# A nanobody against the replication initiation protein of Clostridium tagluense

Target sequence: MDKSITFNSNYSCRIYELLKQYEGIEQITISIDALRTMFCIQPYEYSRYNDFKRKVLLQAQKEINLDKTDISLDFKEIKTGRKVTSIKFYIKL

Starting nanobody, numbered sequentially along the chain: EVQLVESGGGLVQPGGSLRLSCAASGRTSSIYGMAWFRQAPGQEREFVAGIQVEYGILLYADSVRGRFTNSRDNSKNTLYLQMNSLRAEDTAVYYCAATINRRSPRWNRPSEFDYWGQGTLVTVSS

The two are predicted to dock like this:
Amino acid sequence: MDKSITFNSNYSCRIYELLKQYEGIEQITISIDALRTMFCIQPYEYSRYNDFKRKVLLQAQKEINLDKTDISLDFKEIKTGRKVTSIKFYIKL
Amino acid sequence: EVQLVESGGGLVQPGGSLRLSCAASGRTSSIYGMAWFRQAPGQEREFVAGIQVEYGILLYADSVRGRFTNSRDNSKNTLYLQMNSLRAEDTAVYYCAATINRRSPRWNRPSEFDYWGQGTLVTVSS
């Protein structure tokens, strides 16, 4: 791993560590509620999904992919009705 | 201590289905994750499917995704593997495994799992 990798967001670091568990298991689906609980995100923080997506998911995708880490990250939203309820992560080595 | 007992193996034709069960007993509250591994003759044990217990996160090896479904009955401490669209290459001894390692275990590594069942044989043959 390149030791010069620096994440600006603590969530980028946490998502990186989470995805390393599933290295070699190229796809994983995690509910929004589980992600918020794992990252200790309170109900009043990023309560709008668009804020959660921007500050947590998109920021992590940007930092993981641009810092030449040993993985690359993509994701797809999974909806129940019109609400995003889970994230499917795609992990490339 | 945790004890794991698998059942549900058998002989089935290609395209058929089987459901495996893994009953857990003992100190089951300590379990972080449970998984199915399989081993064909002359091969290493390979990860098939898993579940992270606290959040119900389901994991599948690429070779079984879409065909196998993992689920867990918390009230019975039982892990199930529904295997559909079975192929000859699914023939193996299937092992249930459990880990109490909460320090980011690598799920596709058998060495990360602390407890193992005796295995149940699945044969897919015409």

All structures and binding effects described here are computed, not measured.

## CDR2 and CDR3 at the target's helices

Problem: The template, meaning the best design so far, is initially the starting nanobody. Does it attach better with I57A, W107F and N108D?

Solution: No, predicted binding is far worse, and no reliable pose emerges. In the template, I57 packs against target I28, I30 and M38, while W107 and N108 hydrogen-bond to target Q21 and E23, respectively. Smaller side chains at 57 and 107 may sacrifice packing.

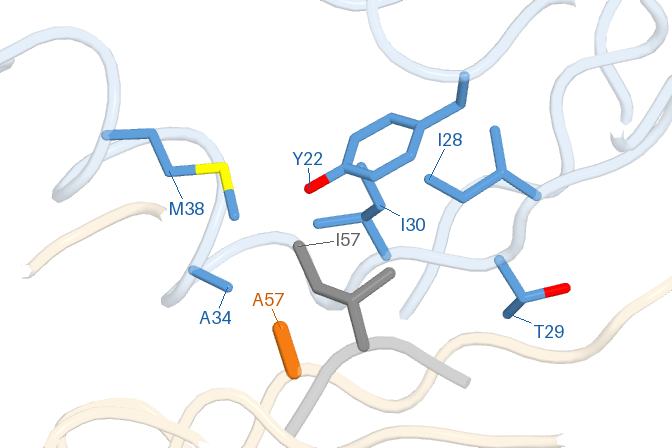
I57A near target I28, I30 and M38, with the old side chain gray, the new one orange and target residues blue. In every panel, a dashed line is a polar contact in that particular model; the text goes by what most predictions agree on, which may be fewer bonds.

Problem: Keep or cut I57R, S104A and W107L?

Solution: Cut; modelled binding worsens greatly, leaving the pose uncertain. Arginine brings charge to a hydrophobic patch, while the other edits shrink side chains that touch target Q21. Any could contribute.

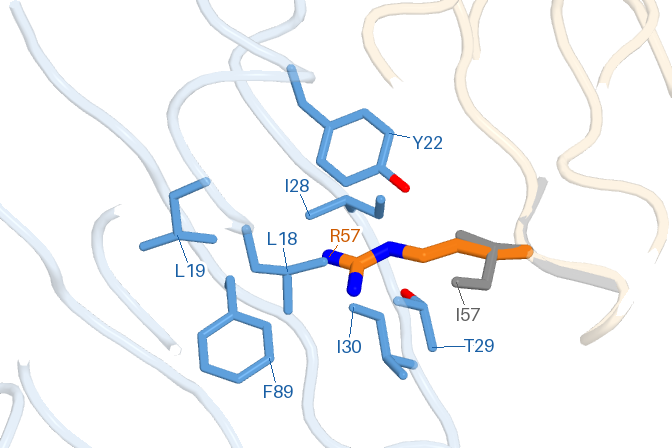
I57R overlaid on the earlier pose, near target Y22, I28 and I30.

Problem: Do Y32D in CDR1 and P105W in CDR3 undermine the template?

Solution: Yes, predicted binding weakens. D32 loses tyrosine's hydrogen bond to target Q21, and W105 only grazes that residue, where proline packed. S104's packing and a W107 hydrogen bond to Q21 also disappear, which W107's new contact with target I25 apparently cannot offset.

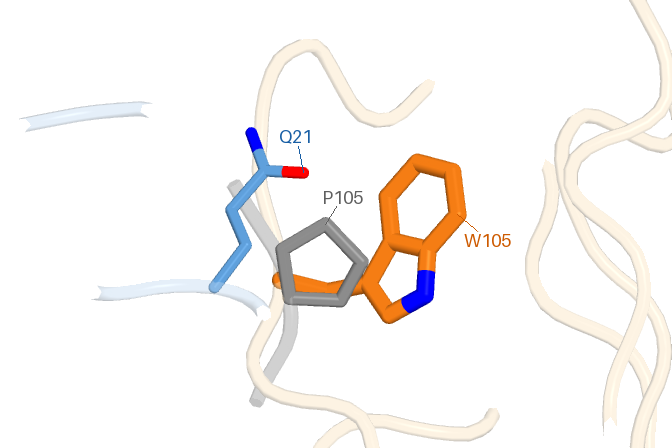
P105W beside target Q21.

## CDR2 across helix and strand

Problem: Does the binder attach better with Y32W, I57R and L58E?

Solution: No, it is expected to attach far less well, and its placement is unresolved. W32 replaces a hydrogen-bonding tyrosine, and the other edits put charges near target I28, where burying them would probably be costly.

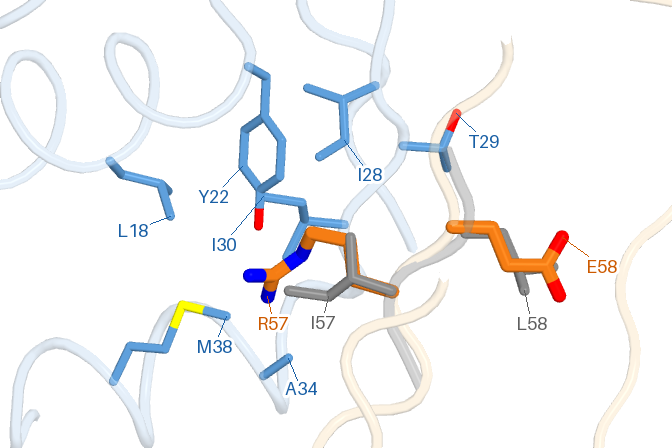
I57R and L58E overlaid on the earlier pose, near target I28, T29 and I30.

Problem: What is the call on Y55W and L59K?

Solution: Cut; computed binding falls sharply, with no dependable pose. Y55 lies against target A34, T37 and M38, where tryptophan may be too bulky. L59 meets target Y22, I25 and I28, an unlikely home for lysine's charge.

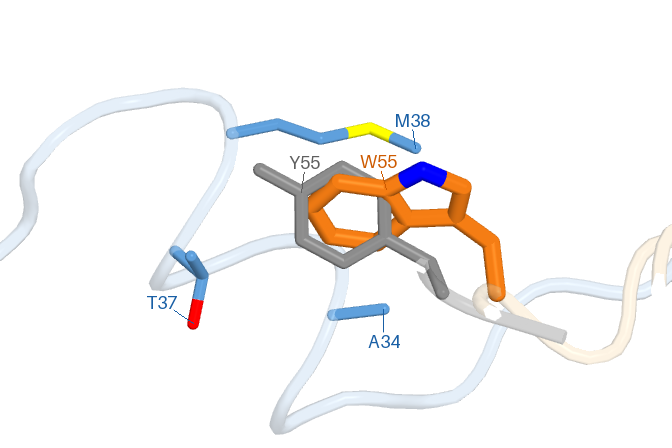
Y55W beside target A34, T37 and M38.

Problem: Do Y32S, Y55V and L59I set the template back?

Solution: Yes, severely in the prediction, which settles on no clear pose. Serine may not reach target Q21, valine offers the helix at target M38 less surface, and isoleucine reshapes the contact with target Y22. Their effects cannot be separated.

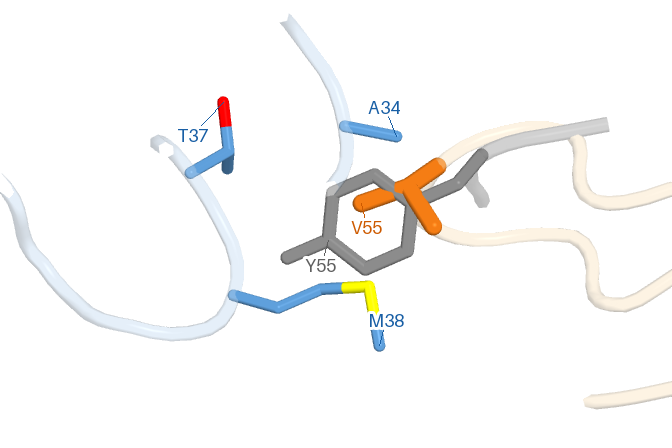
Y55V beside target A34, T37 and M38.

Problem: Is attachment better after Y55F, I57P and R106Y?

Solution: No, it is predicted to be much poorer, without a credible pose. F55 drops a hydroxyl, and proline may distort CDR2. Y106 cannot reproduce arginine's salt bridge with target E23, although it removes a positive charge near target K20.

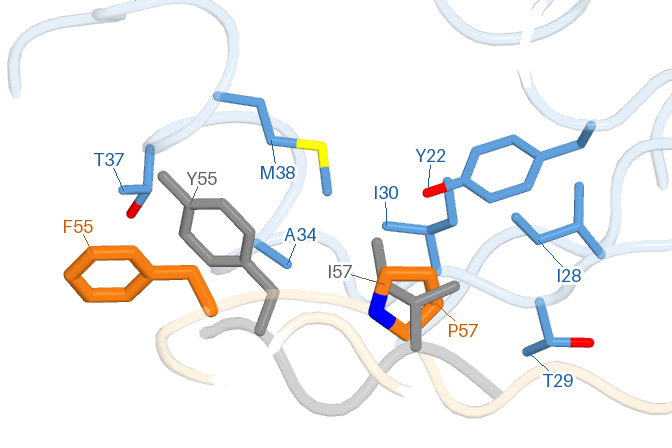
I57P and Y55F near target I28, I30, A34 and M38.

Problem: Keep or cut I57V, L59F and I100L?

Solution: Keep; predicted binding improves, and this mutant becomes the template. V57 retains target I28 and I30 but loses M38. F59 meets target Y22, I25 and I28 as leucine did, and its broad ring may cover them better. Framework R65 gains a hydrogen bond to the target's I25 backbone. Position 100 makes no lasting contact before or after, and no edit can claim sole credit.

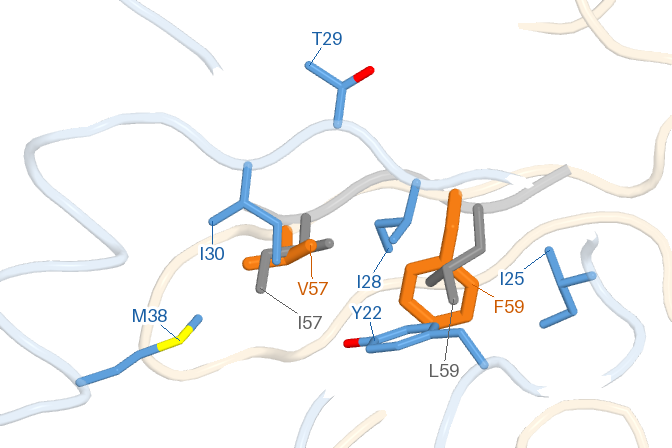
I57V and L59F against target Y22, I25, I28 and I30.

## Around the target's Q21 to I30 stretch

Problem: Do Q52I in CDR2 and N108H in CDR3 undermine the template?

Solution: Yes, modelled binding is far weaker and the pose doubtful. Q52 only brushes target Y22, whereas N108 hydrogen-bonds to the target's E23 backbone. Histidine's ring may fit that loop poorly, or isoleucine may disturb CDR2.

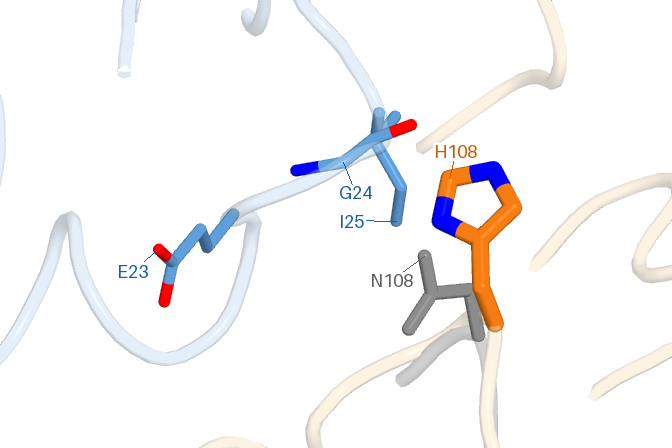
N108H overlaid on the earlier pose, beside target E23, G24 and I25.

Problem: Does the binder attach better with Y32F, V57F and F59Y?

Solution: No, the prediction is far worse and gives no trustworthy pose. Y32 now hardly touches target Q21, so CDR2 seems the likelier cause. F57 may crowd target I28 and I30, and Y59 adds a hydroxyl to a largely nonpolar contact.

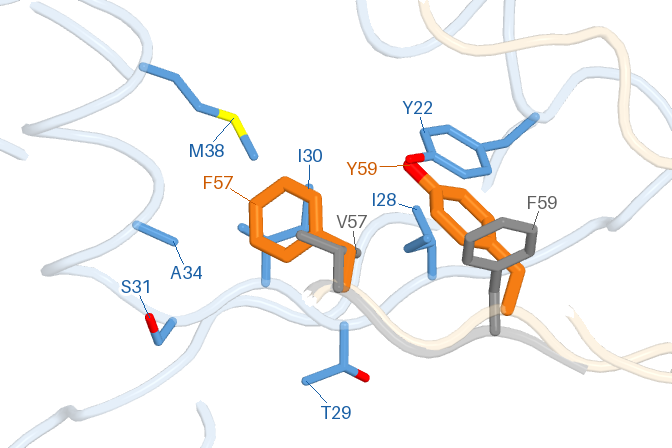
V57F and F59Y overlaid on the earlier pose, near target Y22, I28 and I30.

Problem: Should G56V and E112D be kept or cut?

Solution: Cut; expected binding drops steeply, and the binder has no convincing placement. Neither G56 nor E112 steadily touches the target in the template, so contacts do not explain this result.

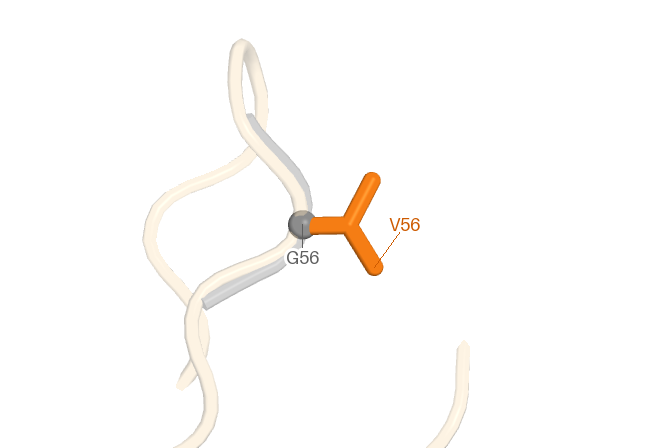
G56V overlaid on the earlier pose, with no target residue close enough to draw.

Problem: Do S104G and F113Y, both in CDR3, undercut the template?

Solution: No, they build on its predicted binding, and both carry forward. G104 gives up most of serine's contact with target Q21, while W107 gains a hydrogen bond to target Y22. Glycine's flexibility may let the loop settle differently, though Y113 could help indirectly despite lacking steady target contact.

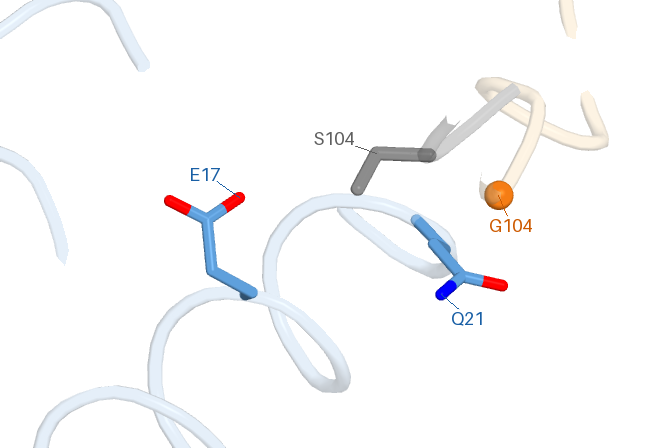
S104G near target E17 and Q21.

Problem: Is attachment better with F59L, G104E and N108Q?

Solution: No, computed binding is much worse, with the pose undetermined. L59 removes the ring against target Y22, I25 and I28, E104 adds charge near target Q21, and Q108 lengthens a side chain that bonds to the target's backbone. Leucine serves in the starting design, so it is unlikely to explain the lost pose alone.

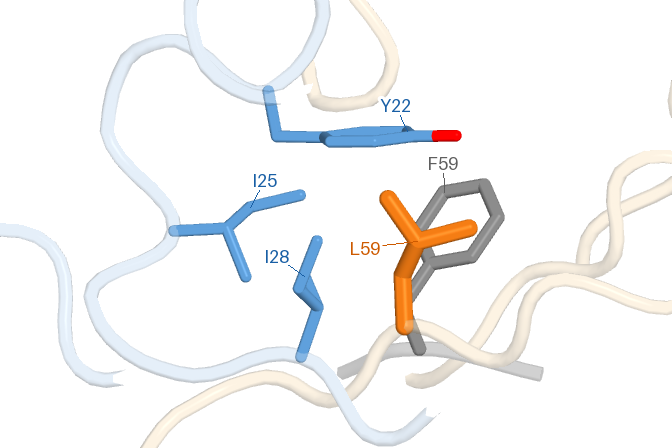
F59L beside target Y22, I25 and I28.

Problem: Keep or cut G56V, T99I and N108K?

Solution: Keep; predicted binding improves, making this the template. K108 still packs against target I25 but hydrogen-bonds to the backbone of G24 instead of E23. V56 skims target T29 and I30, while I99 makes no steady contact.

Nearby, L58 forms a backbone-to-backbone hydrogen bond with target T29, V57 reaches target Y22, and R65 bonds to target Q27. These gains may outweigh the loss of F47's packing and of the R65 and R106 bonds to the target backbone. G56V fares badly alongside E112D, so its effect may depend on context.

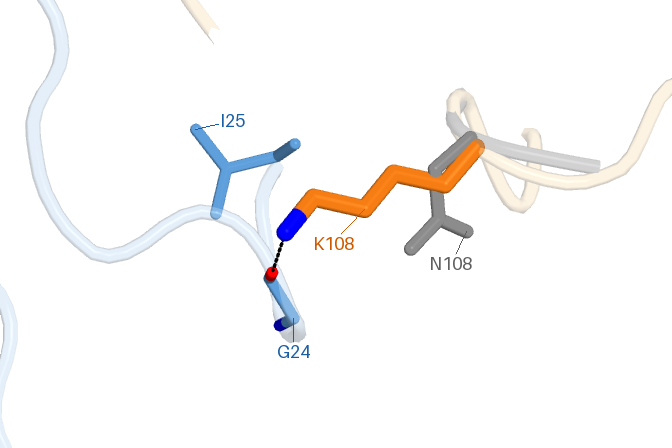
N108K beside target G24 and I25, with the old binder overlaid on the new pose.

## Position 55 and the target's strand edge

Problem: Do Y55K, L58F and F59A undermine the template?

Solution: Yes, heavily in the prediction, and no firm pose remains. K55 puts charge by target A34 and M38, and A59 strips away the ring covering target Y22, I25 and I28. F58 might also disturb the backbone pairing with target T29.

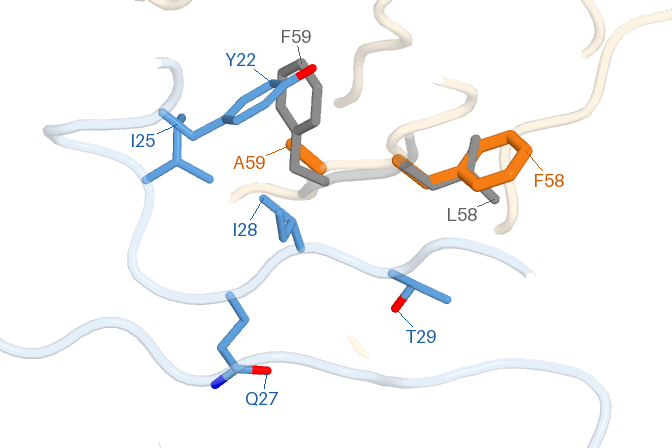
F59A and L58F overlaid on the earlier pose, near target Y22, I25, I28 and T29.

Problem: Does the binder attach better after Y55L, F59L and G104F?

Solution: No, modelled attachment is far weaker. L55 trades target A34 for T37, L59 keeps phenylalanine's partners, and F104 adds packing on target E17, L18 and Q21. However, L58's bond to target T29 and V57's contact with target Y22 vanish, suggesting that the new packing comes at CDR2's expense.

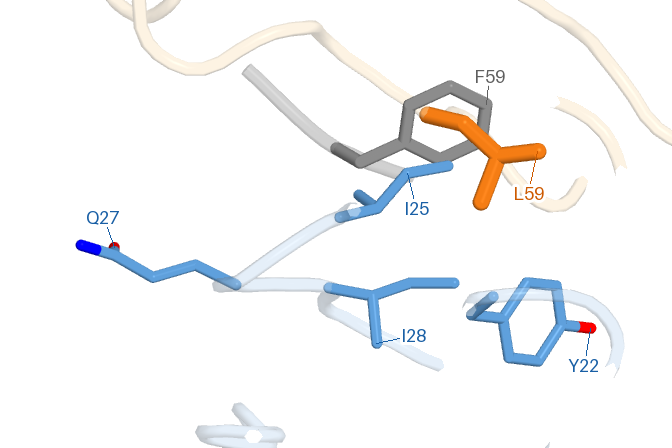
F59L against target Y22, I25 and I28.

Problem: What is the call on Y55A, L58Y and G104S?

Solution: Cut; predicted binding worsens greatly. A55 keeps target M38 but loses A34, and Y58 loses the bond to target T29. S104 regains target Q21, but V57 leaves target Y22 and W107 leaves target I25. Since the T29 bond uses backbone atoms, its loss suggests that CDR2 has shifted.

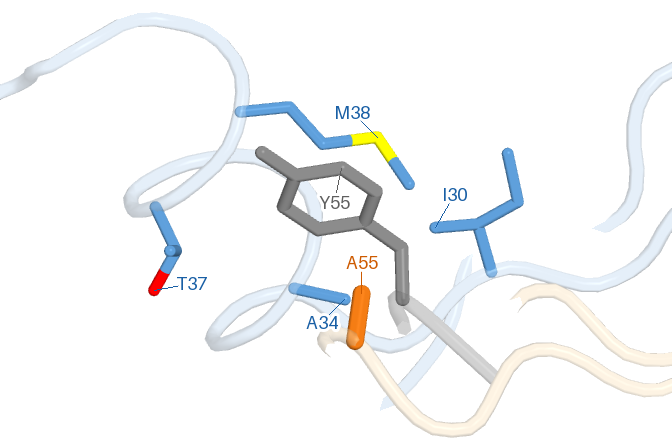
Y55A near target A34, T37 and M38.

Problem: Do Y55V, V56N and G104L weaken the template?

Solution: Yes, computed binding declines. V55 touches target A34, T37 and M38, and L104 reaches target E17 and Q21, but N56 loses valine's light contact with the target strand. Again L58 releases target T29 and V57 leaves target Y22, which may matter more than the added packing.

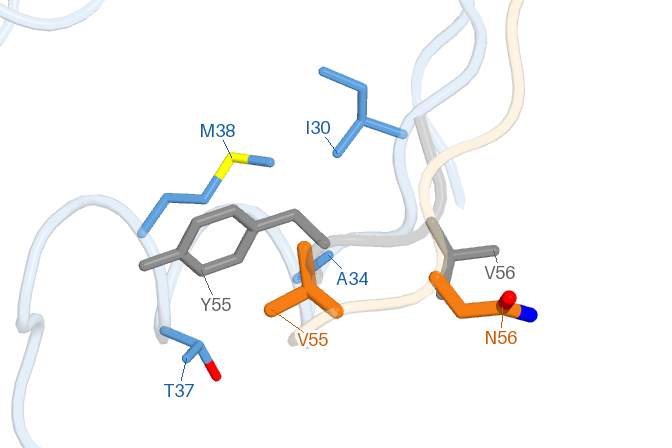
Y55V and V56N near target I30, A34, T37 and M38.

## What the target wants

The best design carries G56V, I57V, L59F, T99I, I100L, S104G, N108K and F113Y. It has a confidently modelled interface and is predicted to bind far better than the start.

Final sequence: EVQLVESGGGLVQPGGSLRLSCAASGRTSSIYGMAWFRQAPGQEREFVAGIQVEYVVLFYADSVRGRFTNSRDNSKNTLYLQMNSLRAEDTAVYYCAAILNRRGPRWKRPSEYDYWGQGTLVTVSS

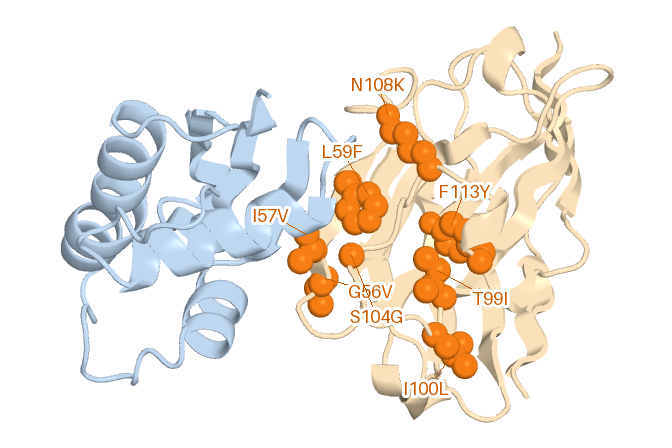
The final complex, with the target pale blue, the binder pale orange and side chains that differ from the start as orange spheres.

The predictions favor hydrophobic cover for target Y22, I25, I28 and I30: a compact valine at binder position 57, phenylalanine at 59 and tryptophan at 107. They favor tyrosine at 55 against target A34 and M38, and a flexible glycine at 104. Hydrogen bonds frame this core, from L58's backbone to target T29, from R65 to target Q27, and from K108 to the target's G24 backbone.

The predictions disfavor mutants with charge at 55 or 57 through 59, a ring at 57, a smaller side chain at 107, or bulk at 104. These edits always come with others, so each warning is tentative. Above all, the predictions favor keeping CDR2 paired with the target's strand over adding contacts near target Q21.